# Tuning an antibody Fv against an AlpA family phage regulatory protein

The target is an AlpA family phage regulatory protein from Flavobacterium sp., possibly just one domain of it.

Target sequence: MKPVKILRLPEVLERYGKKETSYREAMASGLVPMFVQLGGRSVGVPEHELDQVIRARIAGLSDDEIRKLVTRIHEERARIAAELIGGAA

Starting Fv, numbered sequentially along each chain: VH: QVQLQESGPGLVKPSQTLSLSCTVSGGSSKTSWYQWSWIRQYPGKGLEWIGYIYSEGGSLYNPSLKSRITISQHTSENQFSLKLNSVTVADTAVYYCARKEFLPDEPPIVDIWGQGTMVTVSS VL: QSVLTQPPSASGSPGQSVTISCTGTSSVLGLFGGVSWYQHHPGKAPKLIISESFDRPSGVPDRFSGSKSGNTASLTVSGLQAEDEAEYYCSSWFFSVIAVFGGGTKLTVL

Predicted structure:
């Protein structure tokens, strides 16, 4: 199992290649992964998730195809979260 | 001055589909700026998150209910909806629709709730 | 059982302070967890009173305060007033995708 890295906001923006406002607009449109909360109002994005979206853009996938990819990304987060919460309950 | 109002049947028979609508007034129901949620409260018990629309065409559901839930956006009617299939008496609850604020550098919080609608599942 | 544990009831006399706890596991409230508190008067819409464990939204009286230490968040209501009689729920967004709620605490003003 490869280690999971969470990119902090400056690194997210550097990799995405756009300003924070553009990233947040894309997030609201379902075109990039949502932030995860890191505590103390800090946010980040898992590296493997952002890389999937960037690779999809490089490959020329449409916005609709990218929205489907992002949906699958968030569903996987929910599955993991449910296992962690349900195992503790 | 955005307001949310739930509507739908107050009584549903077991095994049927519960269908609820949330009408948004004083603003748009589009997901460009907000995420739109359903939450329920059991009689004499706590709150349970059902799911939400987080983007155009994207919804996220409580995994314990995922197989039975559909949340849909109806932009032309300025509404979003909940369908819950195969209901049982355990689905009897007050159902709330709610708006989740989407602001930079803020946690995801519910900032506006509807008044709630009571749904009873009974023969 | 709820993933977030609250006492089922709390009480105090007018003018006193009452603290309501909300305890979770480290996976829910530890490193990643911020806590919101909602006030619910029966028959009305719930109202957000504390966000991110500490923050009071505009319009919420300063007698409401929140804190968090380890896996326990706390809501303190000081200068208790009759209108504070309500149900209080803690909530957390886990990985920004799943909301969990505590079982609620019925606060009675004596």
């Amino acid at each position: 199992m490869k280690p999971v890295k969470i990119l902090r906001l400056p690194e997210v923006l550097e990799r995405y290649g756009k300003k924070e406002t553009s990233y947040r607009e894309a997030m609201a449109s379902g075109l990039v992964p949502m932030f995860v909360q890191l505590g103390g109002r800090s946010v980040g994005v898992p590296e493997h998730e952002l890389d999937q979206v960037i690779r999809a853009r490089i490959a020329g996938l449409s916005d609709d195809e990218i929205r489907k990819l992002v949906t699958r990304i968030h569903e996987e987060r929910a599955r993991i979260a449910a296992e962690l919460i349900g195992g503790a309950a | 001055q955005v307001q949310l109002q739930e509507s739908g049947p107050g009584l549903v028979k077991p095994s049927q589909t519960l269908s609820l609508s949330c009408t948004v007034s004083g603003g748009s129901s589009k997901t460009s700026w907000y995420q739109w949620s359903w939450i329920r409260q059991y009689p004499g018990k706590g709150l349970e998150w059902i799911g939400y629309i987080y983007s155009e065409g994207g919804s996220l559901y409580n995994p314990s209910l995922k197989s039975r839930i559909t949340i849909s956006q109806h932009t032309s009617e300025n509404q979003f909806s909940l369908k819950l299939n195969s209901v049982t008496v355990a689905d009897t609850a007050v159902y709330y629709c709610a708006r989740k604020e989407f602001l930079p550098d803020e946690p995801p919080i519910v900032d506006i709730w509807g008044q709630g609608t009571m749904v009873t599942v009974s023969s | 059982q709820s993933v977030l544990t609250q006492p089922p009831s709390a009480s105090g006399s007018p003018g006193q302070s009452v603290t309501i706890s909300c305890t979770g596991t480290s996976s829910v409230l530890g490193l990643f967890g911020g806590v919101s508190w909602y006030q619910h008067h029966p028959g009305k819409a719930p109202k957000l009173i504390i966000s991110e464990s500490f923050d009071r939204p505009s319009g919420v009286p300063d007698r409401f305060s929140g804190s968090k230490s380890g896996n326990t968040a706390s809501l303190t209501v000081s200068g208790l007033q009759a209108e504070d009689e309500a149900e209080y729920y803690c909530s957390s967004w886990f990985f920004s995708v799943i909301a969990v709620f505590g079982g609620g605490t019925k606060l009675t003003v004596l």

All structures and binding changes here come from computation, not experiment.

## Round 1: heavy-chain P108I, light-chain F95V

P108I lies in CDR-H3 and F95V in CDR-L3. The parent, meaning the best design so far, has no reliable pose, so neither old residue has assignable contacts.

Predicted affinity holds about level, and the parent stays. Heavy-chain I108 rests against target Q37 and light-chain V95 against target A81, but these nonpolar contacts bring no evident gain.

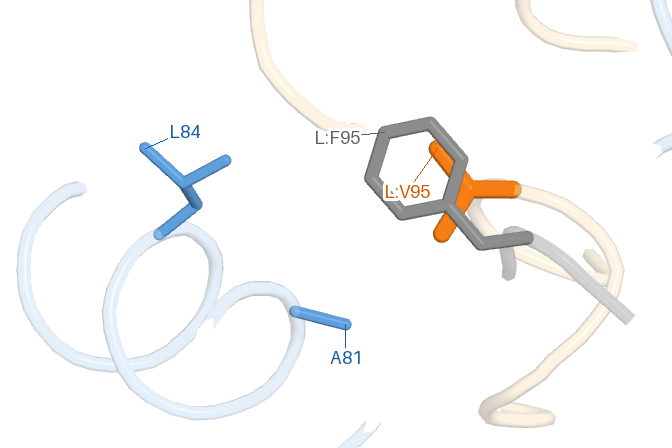
Light-chain F95V near target A81 and L84, with the old side chain gray, the new one orange and target residues blue. Dashes in these pictures mark polar contacts in a single prediction; the text counts only contacts that most of the models share.

## Round 2: heavy-chain F102M, light-chain S27N

F102M replaces a CDR-H3 ring with a flexible chain, and S27N puts an amide in CDR-L1. What the old residues touch is unknown.

The modelled interaction is essentially unchanged, and neither mutation is kept. The heavy-chain M102 backbone hydrogen-bonds to target R24, and light-chain N27 to the target L84 backbone. Such bonds may merely replace bonds to water.

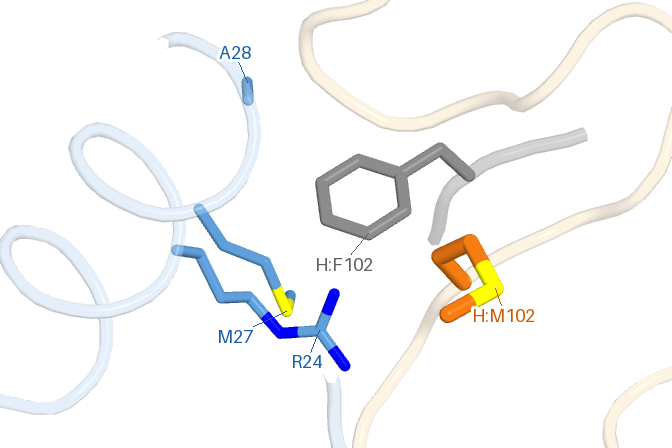
Heavy-chain F102M with target R24, M27 and A28.

## Round 3: light-chain F95V and V100S

Both mutations shrink CDR-L3 side chains whose partners are undefined.

This variant is expected to be a weaker binder and is dropped. It has no dependable pose. Since F95V also appears in the neutral round 1, losing the nonpolar V100 may be the cost, though the backgrounds differ.

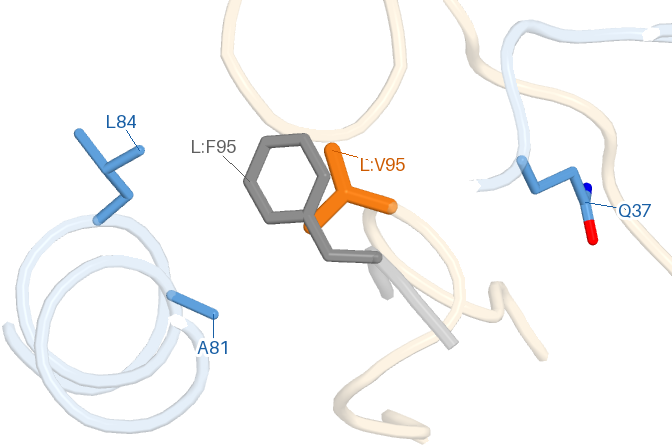
Light-chain F95V with target Q37, A81 and L84.

## Round 4: heavy-chain P104Q, light-chain F95D

P104Q frees the CDR-H3 backbone, while F95D puts a charge in CDR-L3. Neither old residue can be placed on the target.

Predicted affinity falls, so the parent stands. The variant's pose is too uncertain to show why.

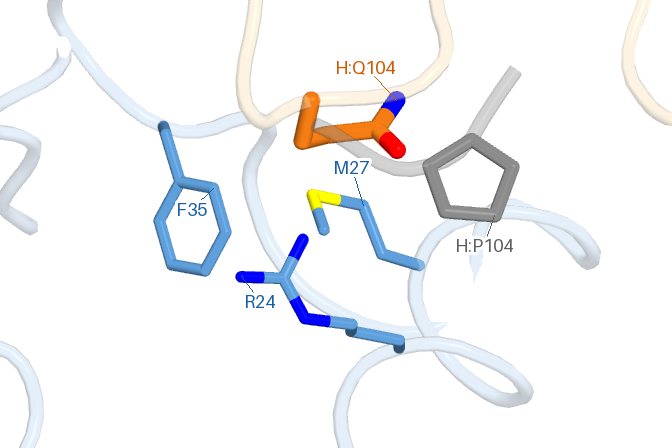
Heavy-chain P104Q near target R24, M27 and F35, with the old binder laid onto the new pose.

## Round 5: heavy-chain S32F and D105T

S32F adds a ring to CDR-H1, and D105T removes a charge from CDR-H3. The original contacts are again unresolved.

The modelled interface neither improves nor deteriorates appreciably, and the parent is retained. Heavy-chain F32 lies against target A28, and the heavy-chain T105 backbone hydrogen-bonds to target R41, without apparent benefit.

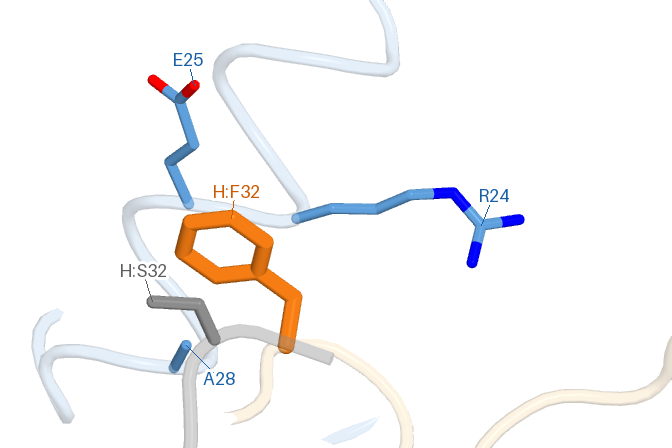
Heavy-chain S32F near target R24, E25 and A28, with the old binder laid onto the new pose.

## Round 6: heavy-chain D105F, light-chain I98V

D105F makes the CDR-H3 aspartate aromatic, and I98V trims a methyl group from CDR-L3. Neither original has a known partner.

The modelled interaction gets weaker, and both mutations are discarded. No credible pose emerges to explain the decline.

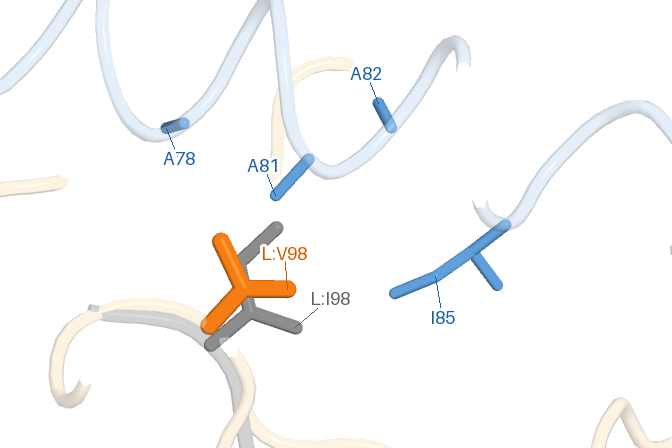
Light-chain I98V with target A78, A81, A82 and I85.

## Round 7: heavy-chain L60E and L103I

L60E introduces an acid in CDR-H2, and L103I moves a side-chain branch in CDR-H3. The leucines' contacts are undetermined.

A weaker binder is expected, so the parent continues. Placement on the target remains uncertain, as does the cause.

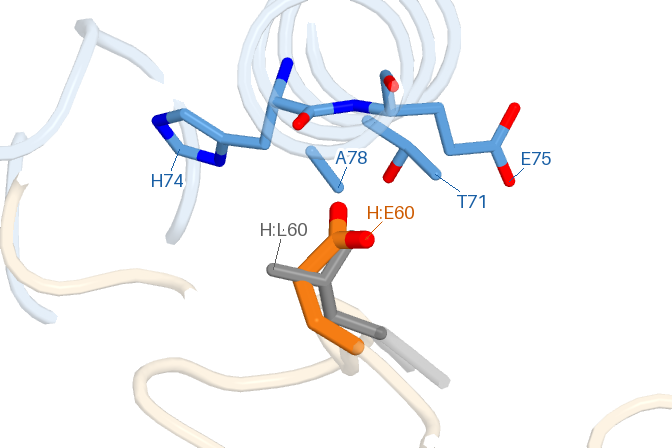
Heavy-chain L60E with target T71, H74, E75 and A78.

## Round 8: heavy-chain Y52H and P108D

Y52H installs a smaller ring in CDR-H2, and P108D an acid in CDR-H3. Neither old residue has established contacts.

Predicted affinity barely moves, and the pair is set aside. The variant also lacks a trustworthy pose, so this says little about either position.

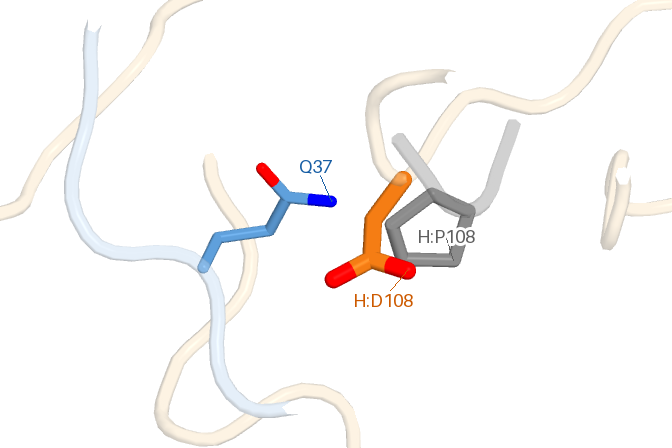
Heavy-chain P108D with target Q37.

## Round 9: heavy-chain L60Y and F102W

These mutations enlarge side chains in CDR-H2 and CDR-H3, whose partners are still unknown.

The modelled interface deteriorates, leaving the parent in place. There are no reliable contacts to interpret, although both replacements of heavy-chain L60 have now accompanied a decline.

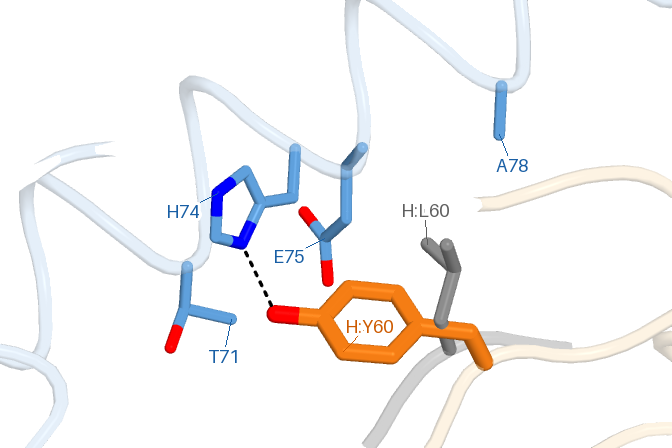
Heavy-chain L60Y with target T71, H74, E75 and A78.

## Round 10: heavy-chain Y54Q and P104G

Y54Q swaps a CDR-H2 ring for a slender amide, and P104G makes CDR-H3 more flexible. Neither old residue has a defined place at the interface.

Predicted affinity rises sharply, and this variant becomes the parent. It adopts a well-defined pose in which heavy-chain Q54 hydrogen-bonds to the backbone of target M27 and A28, while heavy-chain G104 only grazes target R24 and F35.

Glutamine plausibly suits this helix end, where backbone carbonyls tend to be exposed. Glycine may let CDR-H3 settle, perhaps through its small size as well as its flexibility, since glutamine there brings no gain in round 4. Neither mutation can be credited alone.

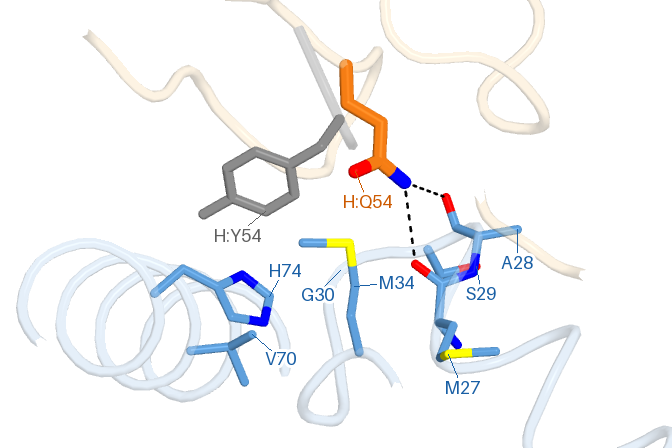
Heavy-chain Y54Q with target M27, A28, S29, G30 and M34.

## Round 11: light-chain F94G and S96Y

In CDR-L3, F94 packs against target A81 and I85. Light-chain S96 touches target M34 and hydrogen-bonds to the target F35 backbone.

The modelled interaction gets much weaker, and the variant is rejected. The defined pose is lost. Glycine probably leaves a nonpolar patch uncovered, while tyrosine may be too large to take serine's place.

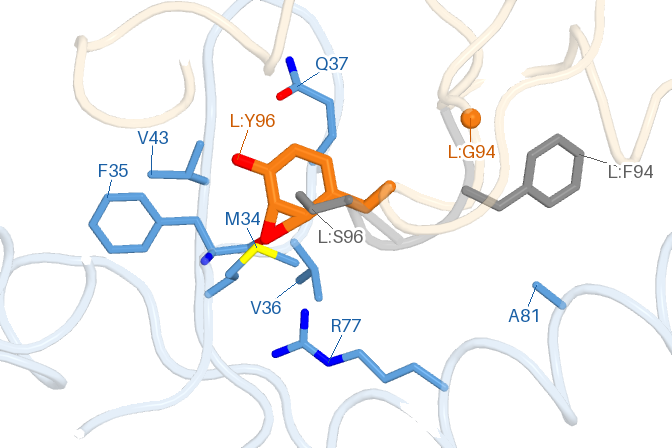
Light-chain S96Y and F94G with target M34, F35, R77 and A81.

## Round 12: heavy-chain P107I, light-chain S96G

Heavy-chain P107, in CDR-H3, rests on target Q37. Light-chain S96 contacts target M34 and the F35 backbone.

Predicted affinity falls steeply, so the parent stays. Heavy-chain I107 still meets target Q37, but light-chain G96 scarcely reaches target M34 and F35. Heavy-chain S32 and W33 lose their contacts with target A28, and heavy-chain E56 trades its salt bridge with target R67 for a hydrogen bond to target S29. Losing the serine hydroxyl or the proline's rigidity may shift the whole Fv.

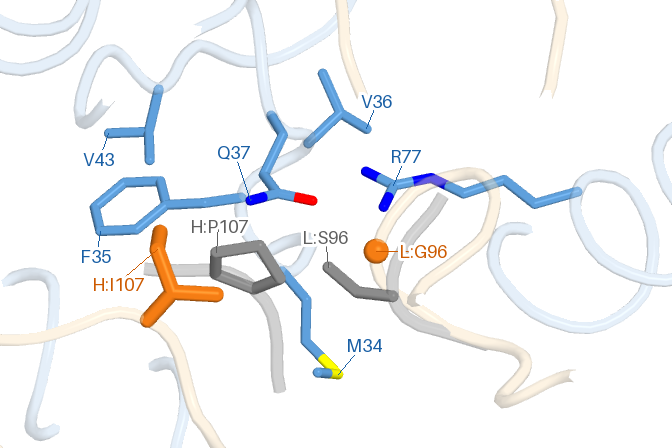
Light-chain S96G and heavy-chain P107I with target M34, F35 and Q37.

## Round 13: heavy-chain D105N, light-chain L31Y

Heavy-chain D105 forms a salt bridge with target R24 but also sits near the like charge of target E20. Light-chain L31, in CDR-L1, makes no lasting target contact.

The modelled interface improves, and both mutations are carried forward. Heavy-chain N105 hydrogen-bonds to target R24 and the R41 backbone, and packs against target R41 and V43. Heavy-chain F102 loses touch with target M27.

The amide probably relieves repulsion while retaining hydrogen bonding, which threonine and phenylalanine would mimic less well. Light-chain Y31 makes no lasting contact either, but an indirect contribution remains possible.

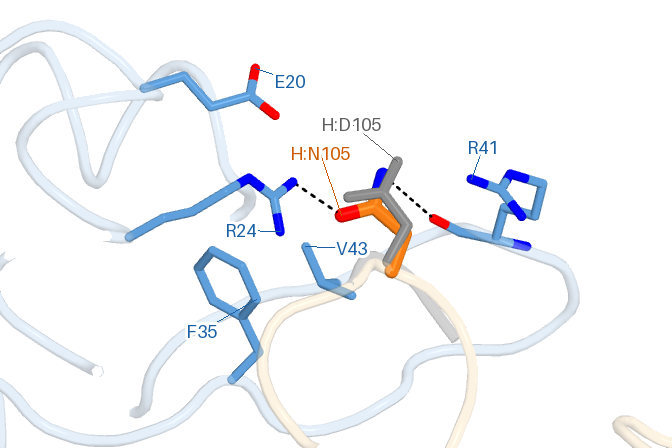
Heavy-chain D105N with target E20, R24, R41 and V43.

## Round 14: heavy-chain E56S, light-chain F95L

Heavy-chain E56, in CDR-H2, packs against target R67 and forms a salt bridge with it. Light-chain F95 covers target R77, A81 and L84, and its backbone hydrogen-bonds to that arginine.

The result is expected to be a weaker binder and is not kept. Heavy-chain S56 touches target S29 instead. Light-chain L95 keeps the backbone bond but packs only against target A81, while light-chain F94 picks up target L84. Light-chain S96 loses target M34, and heavy-chain S32 trades its hydrogen bond to target A28 for packing. The missing charge pair and reduced coverage are both plausible costs.

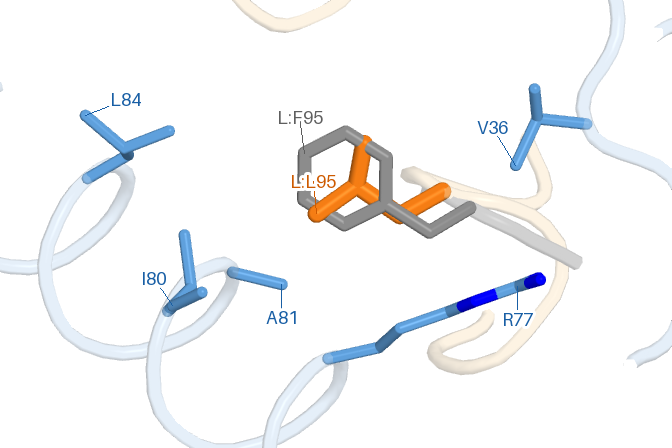
Light-chain F95L with target R77, A81 and L84.

## Round 15: light-chain F95L and S96G

In the parent, F95 spans target R77, A81 and L84, while neighboring S96 holds target M34 and the F35 backbone.

The modelled interface deteriorates greatly, and the parent is retained. Light-chain L95 keeps its backbone bond and packs against target R77, I80 and A81, but light-chain G96 makes only glancing contact. Heavy-chain S32 and N105 lose their hydrogen bonds to target A28 and R24, respectively.

Every variant lacking light-chain S96 suffers a large predicted loss, suggesting that it anchors the pose, although it is never mutated alone.

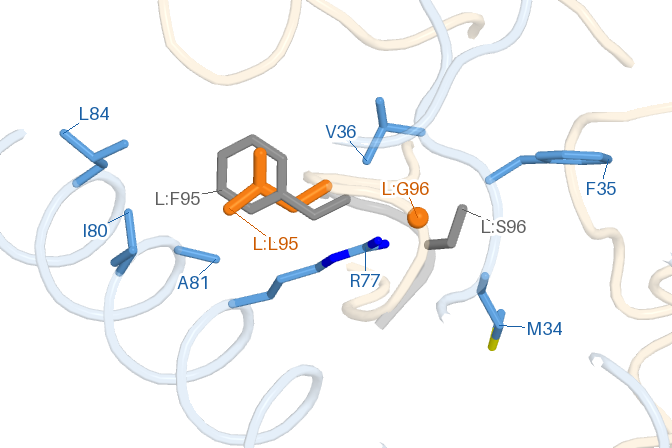
Light-chain F95L and S96G with target M34, F35, R77 and A81.

## What the target wants

The best design comes from round 13 and carries heavy-chain Y54Q, P104G and D105N with light-chain L31Y. Its predicted affinity is far above that of the start.

Final sequence: VH: QVQLQESGPGLVKPSQTLSLSCTVSGGSSKTSWYQWSWIRQYPGKGLEWIGYIQSEGGSLYNPSLKSRITISQHTSENQFSLKLNSVTVADTAVYYCARKEFLGNEPPIVDIWGQGTMVTVSS VL: QSVLTQPPSASGSPGQSVTISCTGTSSVLGYFGGVSWYQHHPGKAPKLIISESFDRPSGVPDRFSGSKSGNTASLTVSGLQAEDEAEYYCSSWFFSVIAVFGGGTKLTVL

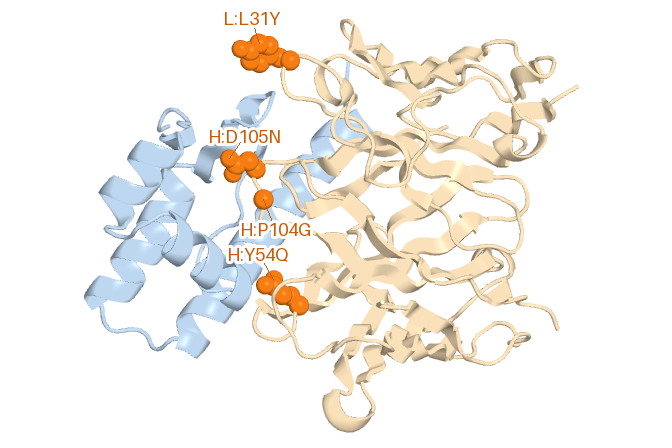
The final complex, with the target pale blue, the binder pale orange and side chains that differ from the start as orange spheres.

The predictions favor polar side chains that reach the target's backbone: heavy-chain Q54 at target M27 and A28, and the small light-chain S96 at target F35. In CDR-H3, they favor glycine at 104 together with that glutamine, and a neutral amide at 105 among target E20, R24 and R41. Acidic heavy-chain E56 and E106 pair with target R67 and R41, though E106 is untested.

Along the target helix from H74 to I85, the models favor nonpolar coverage by light-chain F94, F95, V97, I98 and V100 and heavy-chain L60.

With the caveat that mutations always come in pairs, the predictions argue against replacing light-chain S96, shrinking the CDR-L3 phenylalanines, removing the charge of heavy-chain E56, or placing an acid beside target E20.